# Side-chain replacements in a minibinder for a DUF4326 protein

The target is a DUF4326 domain-containing protein from Cyanophyceae.

Target sequence: MNLQLMNGKVTGFVGKNKIYIGRENRRYQLAPSPLANPYVIGRDGNRTEIIAKYRLWLWHNIQHWQKTRELNPVIEELLNICERLSQGQSLIFTCWCSPKACHGEVLIRCVHWMMQQDFTS

Starting binder: QKVLSPREQQVLFYYVTEGLEKLGKELLEKYGGKSPEEFKKVVKKIAEEEGSESLEVLAKELENQ

Here is the predicted structure of the unmutated complex.
């Protein structure tokens, strides 16, 4: 599996093998990613706390899909990423926060976990 | 071929996304077949030892199951 997390200001946010994972940004013409962290530093806690909330939120999306097989934009994006990686593509998640800790680190490990799992019901 | 229960999948998910994949797999091998109460106790103990907020959240979630 070849998946990296890079700051979009360094590598560019958009490209053939780049996947933006942040919130809407009109200056850079970036639509919000379904994988963006819905929790905001300050409003919802400090950096460590919102990353923990993101992990729980992400788990609940996956669990819901496993129980119901109902797709939503979060699961659709995750499954598409896993499929592209299984086809041998190299992908880069682009964010605003690297090298500071952010939800992108959780997300990379989530994808790694999904590709290791046998999703038998 | 191993089939993980929802509880086991959640534990593995949390440990992997925390960067503790090896520890998570070892935990499931040693305690995955134990009673739910024994399993929850071990998860809680490890969360305290690691000082991890995310693993503390996991322990709380398991108590509600």
């Amino acid at each position: 599996m070849n998946l990296q997390l890079m700051n979009g200001k360094v590598t560019g946010f958009v490209g053939k093998n780049k996947i933006y994972i942040g919130r809407e940004n009109r200056r850079y013409q970036l639509a919000p990613s379904p994988l963006a962290n819905p929790y905001v530093i300050g409003r919802d806690g400090n950096r460590t706390e919102i990353i923990a909330k993101y992990r729980l939120w992400l788990w609940h999306n996956i669990q819901h899909w496993q129980k119901t097989r109902e797709l939503n934009p979060v699961i659709e994006e995750l499954l598409n990423i896993c499929e592209r990686l299984s086809q041998g593509q190299s992908l880069i998640f682009t964010c605003w926060c690297s090298p500071k800790a952010c939800h992108g680190e959780v997300l990379i490990r989530c994808v790694h976990w999904m590709m290791q799992q046998d999703f038998t019901s | 071929q191993k089939v993980l229960s929802p509880r086991e999948q959640q534990v593995l998910f949390y440990y992997v996304t925390e960067g503790l994949e090896k520890l998570g797999k070892e935990l499931l091998e040693k305690y995955g077949g134990k009673s739910p109460e024994e399993f929850k106790k071990v998860v809680k103990k490890i969360a305290e030892e690691e000082g991890s907020e995310s693993l503390e959240v996991l322990a709380k979630e398991l108590e509600n199951q």

All structures and binding changes here are computed, not measured.

## Trial 1: Glu18Asp, Glu21Leu, Lys25Leu

The starting binder is the first template, the best design so far. Its Glu18 forms a salt bridge with target Arg55. In helix 2, Glu21 hydrogen-bonds to target His112 and Gln116, and Lys25 grazes Gln116.

The predicted affinity of this variant trails the template's by far, and no reliable pose emerges. Leucine cannot make Glu21's side-chain hydrogen bonds, but the three effects are inseparable.

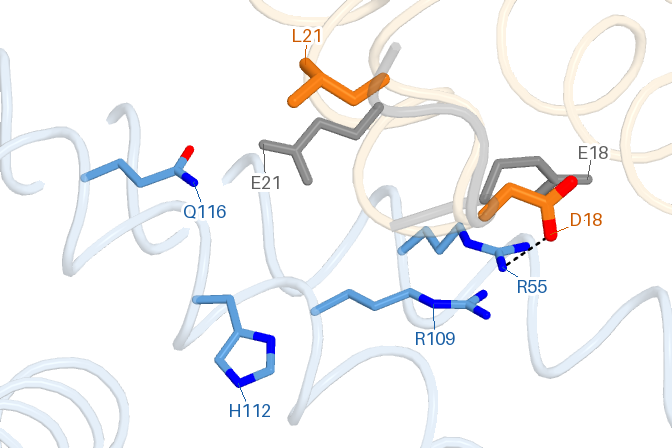
Glu18Asp and Glu21Leu (old side chains gray, new orange) with target Arg55, Arg109, His112 and Gln116 (blue). Dashes in these pictures mark polar contacts in a single prediction; the text follows the consensus of the predictions, so the two can differ.

## Trial 2: Glu18Asp, Phe39Leu, Glu53Val

Binder Glu18 pairs with target Arg55, Phe39 in helix 3 has no lasting target contact, and Glu53 in helix 4 lies near the like-charged target Glu49.

This variant performs better in prediction and becomes the template. Asp18 keeps the salt bridge and packs against Arg55, Leu39 stays off the interface, and Val53 rests on target Thr48 and Glu49. Relief of charge repulsion is plausible, though no replacement is isolated.

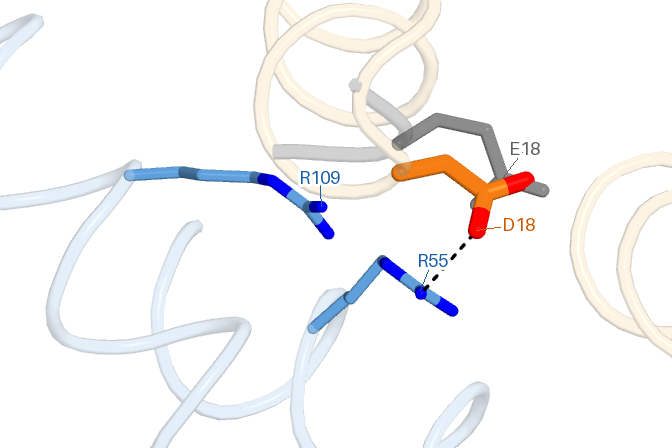
Glu18Asp with target Arg55 and Arg109.

## Trial 3: Phe13Leu

Phe13, in binder helix 1, nestles among target Leu58, Trp59, Ile62, Cys110 and Trp113.

Carrying Phe13Leu, the design is predicted to bind far more weakly than the template. Its placement is uncertain. Leucine probably fills this hydrophobic pocket less well than a broad aromatic ring.

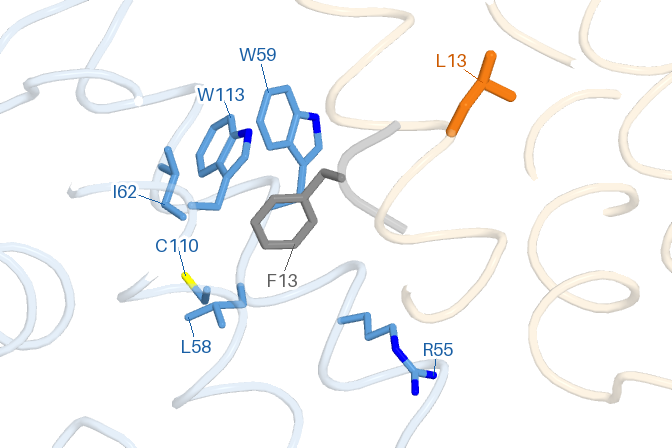
Phe13Leu, overlaid on the earlier pose, with target Leu58, Trp59, Ile62, Cys110 and Trp113.

## Trial 4: Val16Asp

Val16, also in helix 1, leans on target Trp113.

Predicted affinity: sharply down, with no dependable pose. A carboxylate against the indole ring likely gives up water without gaining a charged partner.

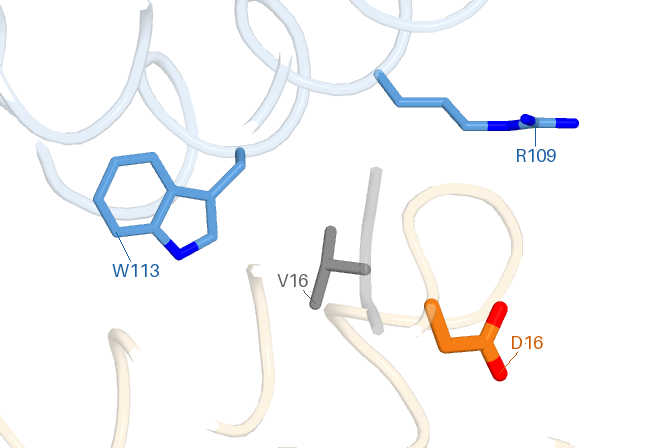
Val16Asp, overlaid on the earlier pose, with target Arg109 and Trp113.

## Trial 5: Glu21Arg, Val57Leu, Leu58Ile

Binder Glu21 now only brushes target Gln116. In helix 4, Val57 contacts target Ala52 and Lys53, while Leu58 skims target Leu56.

The computed affinity falls well short of the template's. Without a credible pose, crowding at position 57 is only a guess.

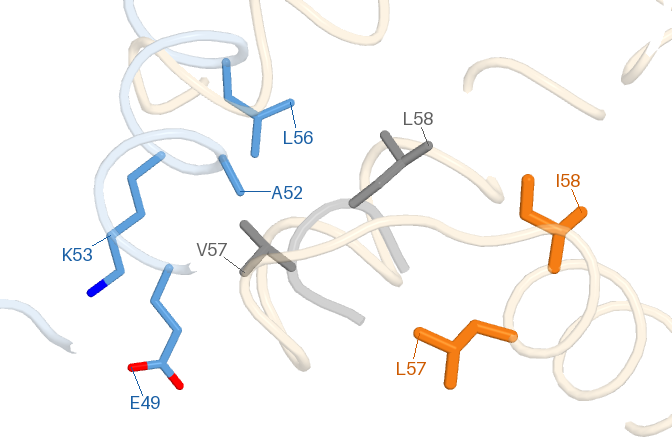
Val57Leu and Leu58Ile, overlaid on the earlier pose, with target Glu49, Ala52, Lys53 and Leu56.

## Trial 6: Tyr14Met, Glu21Asp, Ser54Thr

Tyr14 in helix 1 covers target Ala52, Arg55 and Leu56. Binder Glu21 grazes Gln116, and Ser54 in helix 4 hydrogen-bonds to Arg55.

Against the target, the modelled variant performs much worse and finds no settled position. Losing the ring at 14 may matter, as may either accompanying replacement.

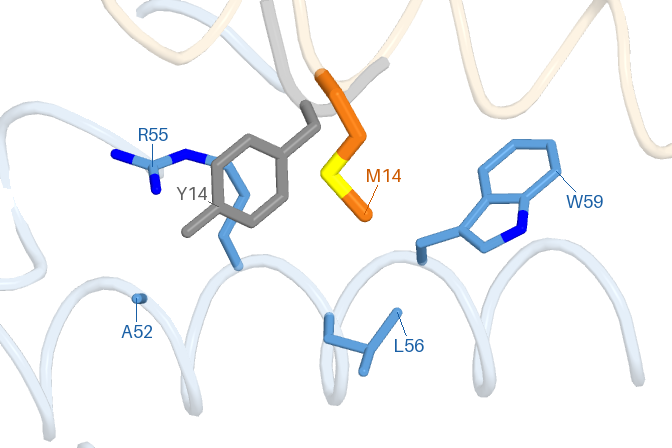
Tyr14Met with target Ala52, Arg55, Leu56 and Trp59.

## Trial 7: Gly19Leu, Val53Tyr, Leu58Tyr

Binder Gly19, in a loop, lightly touches target Arg109. Val53 sits on target Thr48 and Glu49, and the binder's Leu58 skims target Leu56.

With these replacements, the design is probably a far weaker binder. No trustworthy pose results. All three add bulk, which could obstruct docking or strain the fold.

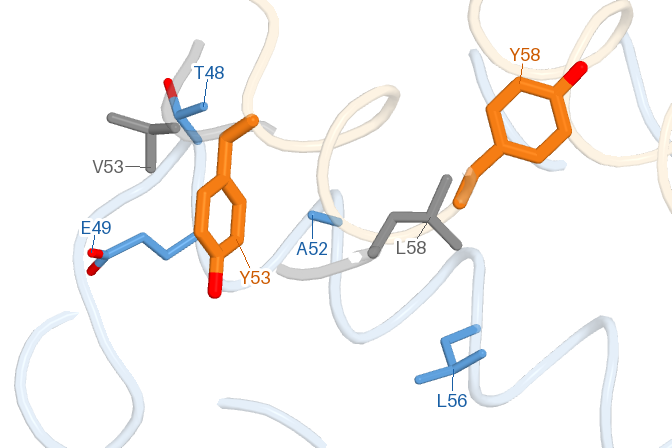
Val53Tyr and Leu58Tyr with target Thr48, Glu49, Ala52 and Leu56.

## Trial 8: Glu21Pro

Binder Glu21 has only its marginal contact with target Gln116.

Predicted affinity: down by a wide margin. Pro21 makes no sustained target contact, but so small a loss hardly explains the drop. Proline may distort helix 2, although every variant replacing Glu21 has fared badly, so glutamate itself may matter.

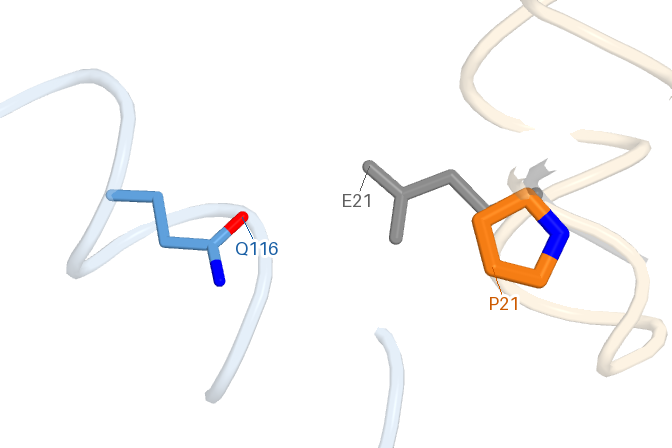
Glu21Pro with target Gln116.

## Trial 9: Tyr14Arg

Binder Tyr14 lies across target Ala52, Arg55 and Leu56.

The affinity predicted with Tyr14Arg is far below the template's, and the docking is unresolved. Arginine, like methionine earlier, lacks the aromatic ring this patch seems to prefer, and it may also repel Arg55.

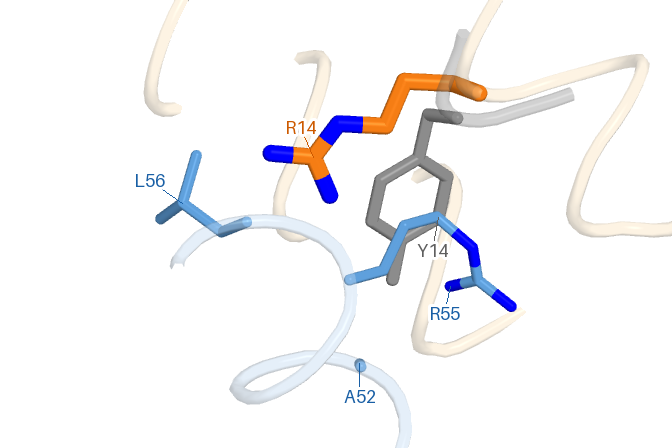
Tyr14Arg with target Ala52, Arg55 and Leu56.

## Trial 10: Gln9Val, Thr17Ile, Ser54Asn

Binder Gln9 touches target Trp59. Thr17, in helix 1, packs against Arg55, Val106 and Cys110, hydrogen-bonds to Arg55 and makes a backbone hydrogen bond with Arg109. Binder Ser54 also bonds to Arg55.

This variant performs much worse in prediction, without a convincing pose. Removing two hydroxyls beside Arg55 is a plausible cause, though neither is tested alone.

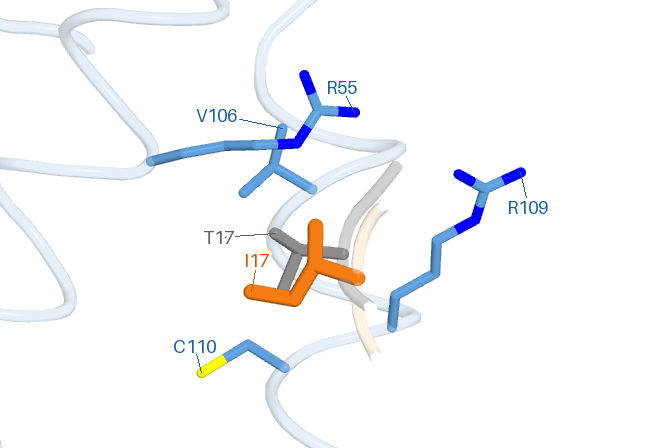
Thr17Ile with target Arg55, Val106, Arg109 and Cys110.

## Trial 11: Val16Glu

Binder Val16 offers a nonpolar surface to target Trp113.

Carrying Val16Glu, the design is expected to bind far less tightly. Glu16 still reaches Trp113, but binder Phe13 loses target Leu58, and Thr17 loses Val106 and trades its backbone bond from Arg109 to Arg55. As with aspartate, negative charge seems ill suited here.

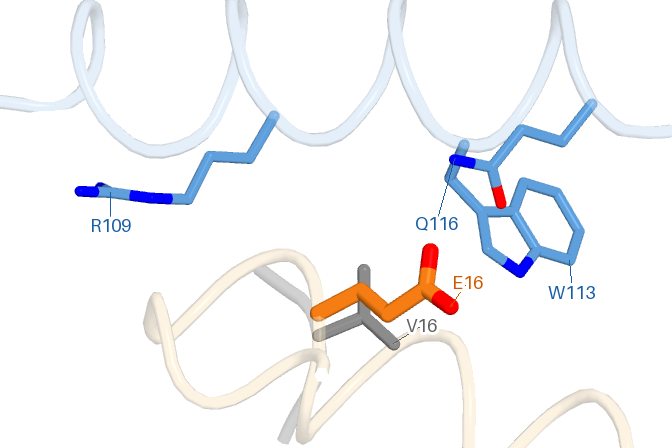
Val16Glu with target Arg109, Trp113 and Gln116.

## Trial 12: Tyr14Phe

Binder Tyr14 contacts target Ala52, Arg55 and Leu56.

Predicted affinity: up, and this variant becomes the template. Phe14 keeps Arg55 and Leu56 but leaves Ala52. Binder Phe13 gains contact with Arg55, Thr17 a backbone bond to it, and Val57 contact with Leu56. Keeping the ring while shedding its hydroxyl probably allows closer seating.

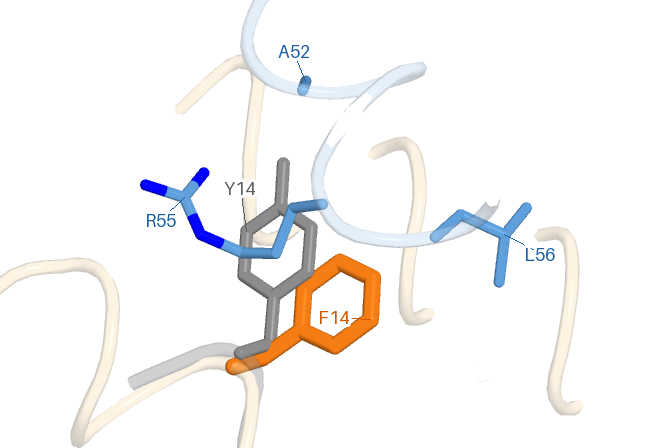
Tyr14Phe with target Ala52, Arg55 and Leu56.

## Trial 13: Gln10Phe, Asp18Glu, Leu23Glu

In helix 1, Gln10 rests on target Trp59 and Asp18 pairs with Arg55. Leu23 in helix 2 has no stable target contact.

The computed affinity trails the template's. Phe10 touches Leu56 as well as Trp59, Glu18 keeps the salt bridge, and Glu23 stays off the interface. Binder Ser54 loses its hydrogen bond to Arg55, which may outweigh the added packing; the replacement responsible is unclear.

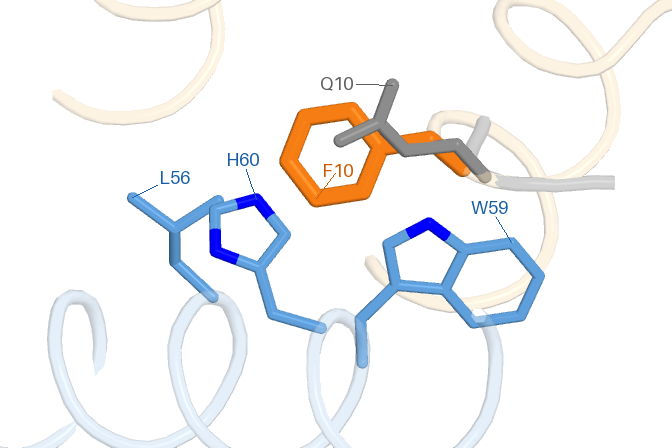
Gln10Phe with target Leu56, Trp59 and His60.

## Trial 14: Tyr15Phe

Tyr15, in binder helix 1, makes no persistent target contact.

The variant performs about on par in prediction, and the template is retained. Phe15 is likewise off the interface. Despite shifting contacts elsewhere, this hydroxyl appears unimportant.

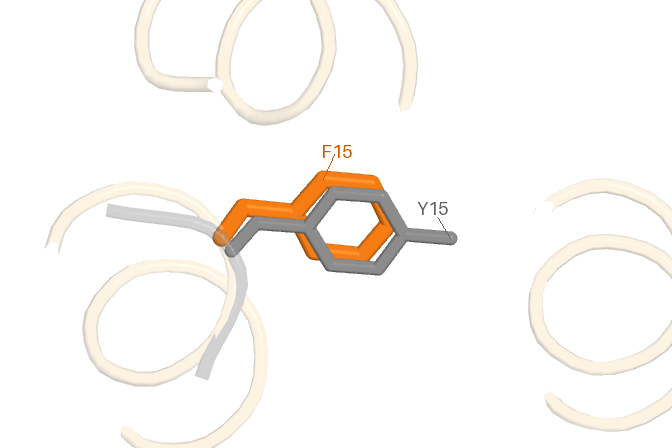
Tyr15Phe, with no target residue near enough to draw.

## Trial 15: Glu61Gln

Glu61, in binder helix 4, packs against target Leu56 and hydrogen-bonds to His60.

With Glu61Gln, the design is probably a weaker binder than the template. Gln61 keeps Leu56 but not the His60 bond, and binder Thr17 loses its backbone bond to Arg109. A similarly long side chain without the polar link may fit less well.

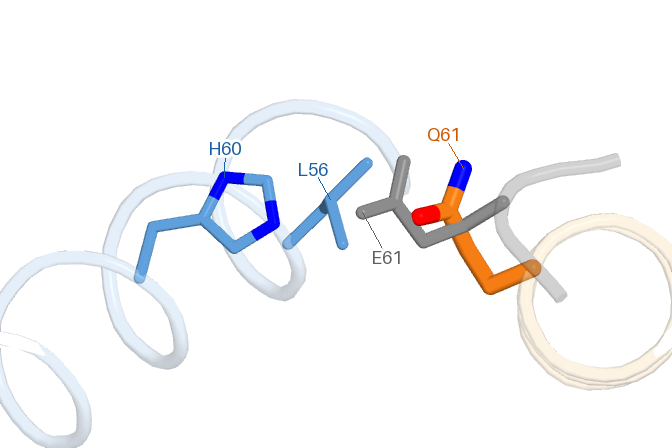
Glu61Gln with target Leu56 and His60.

## Trial 16: Glu61Leu

The template's Glu61 again starts against target Leu56 and His60.

Predicted affinity: down. Leu61 touches only Leu56, and the bond between binder Thr17 and target Arg109 again disappears. Bulk without a His60 bond may shift the binder.

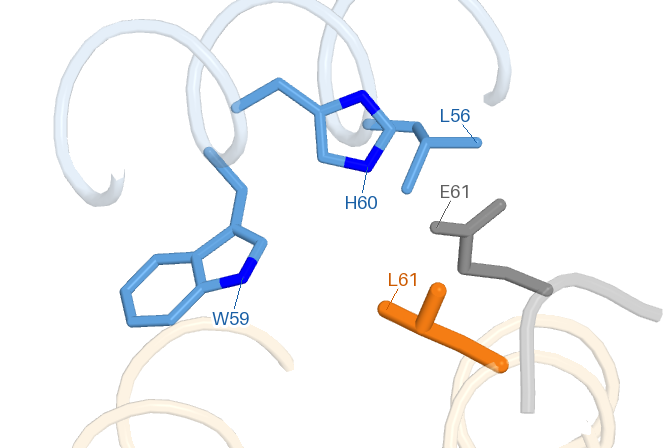
Glu61Leu with target Leu56, Trp59 and His60.

## Trial 17: Glu61Ser

Binder Glu61 spans target Leu56 and His60.

The predicted affinity with Glu61Ser exceeds the template's, and the replacement is kept. Ser61 touches Leu56 and also forgoes His60, so that bond is dispensable. Unlike glutamine and leucine, serine leaves the other contacts intact, perhaps because it is small; the contacts alone do not explain the gain.

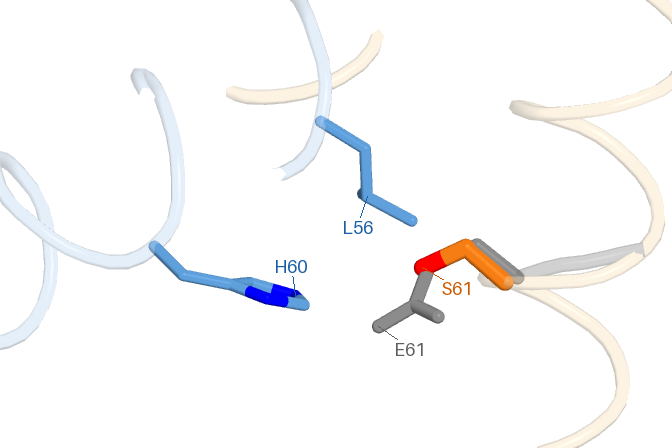
Glu61Ser with target Leu56 and His60.

## What the predictions favor

The best design carries Tyr14Phe, Glu18Asp, Phe39Leu, Glu53Val and Glu61Ser. It is predicted to bind far better than the starting binder, with a confidently modelled interface.

Final binder: QKVLSPREQQVLFFYVTDGLEKLGKELLEKYGGKSPEELKKVVKKIAEEEGSVSLEVLAKSLENQ

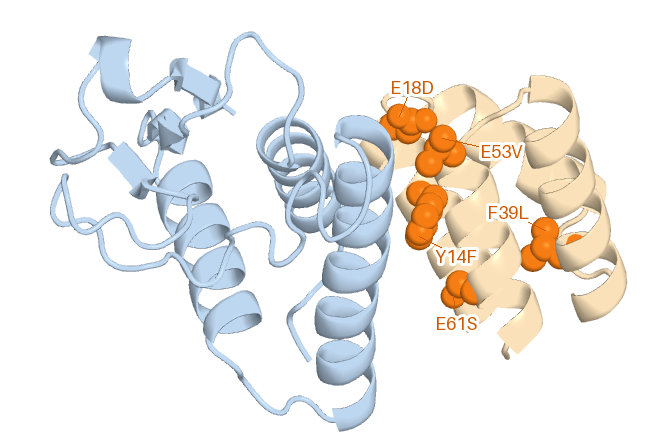
The final complex, with the target pale blue, the binder pale orange and replaced side chains as orange spheres.

In binder helix 1, the predictions favor aromatic rings at 13 and 14: Phe13 in the pocket lined by target Leu58, Trp59, Ile62, Cys110 and Trp113, and Phe14 over Arg55 and Leu56. Nonpolar Val16 suits Trp113, while Gln9 and Gln10 rest on Trp59.

Target Arg55 is the polar hub, met by the binder's Thr17, Asp18 and Ser54. In helix 4, compact side chains appear suitable: Val53 by target Thr48 and Glu49, Val57 by Ala52 and Leu56, and Ser61 by Leu56. Of these six positions, only 61 is tested alone.

The predictions argue against leucine at binder position 13, arginine at 14, acids at 16, proline at 21, and glutamine or leucine at 61.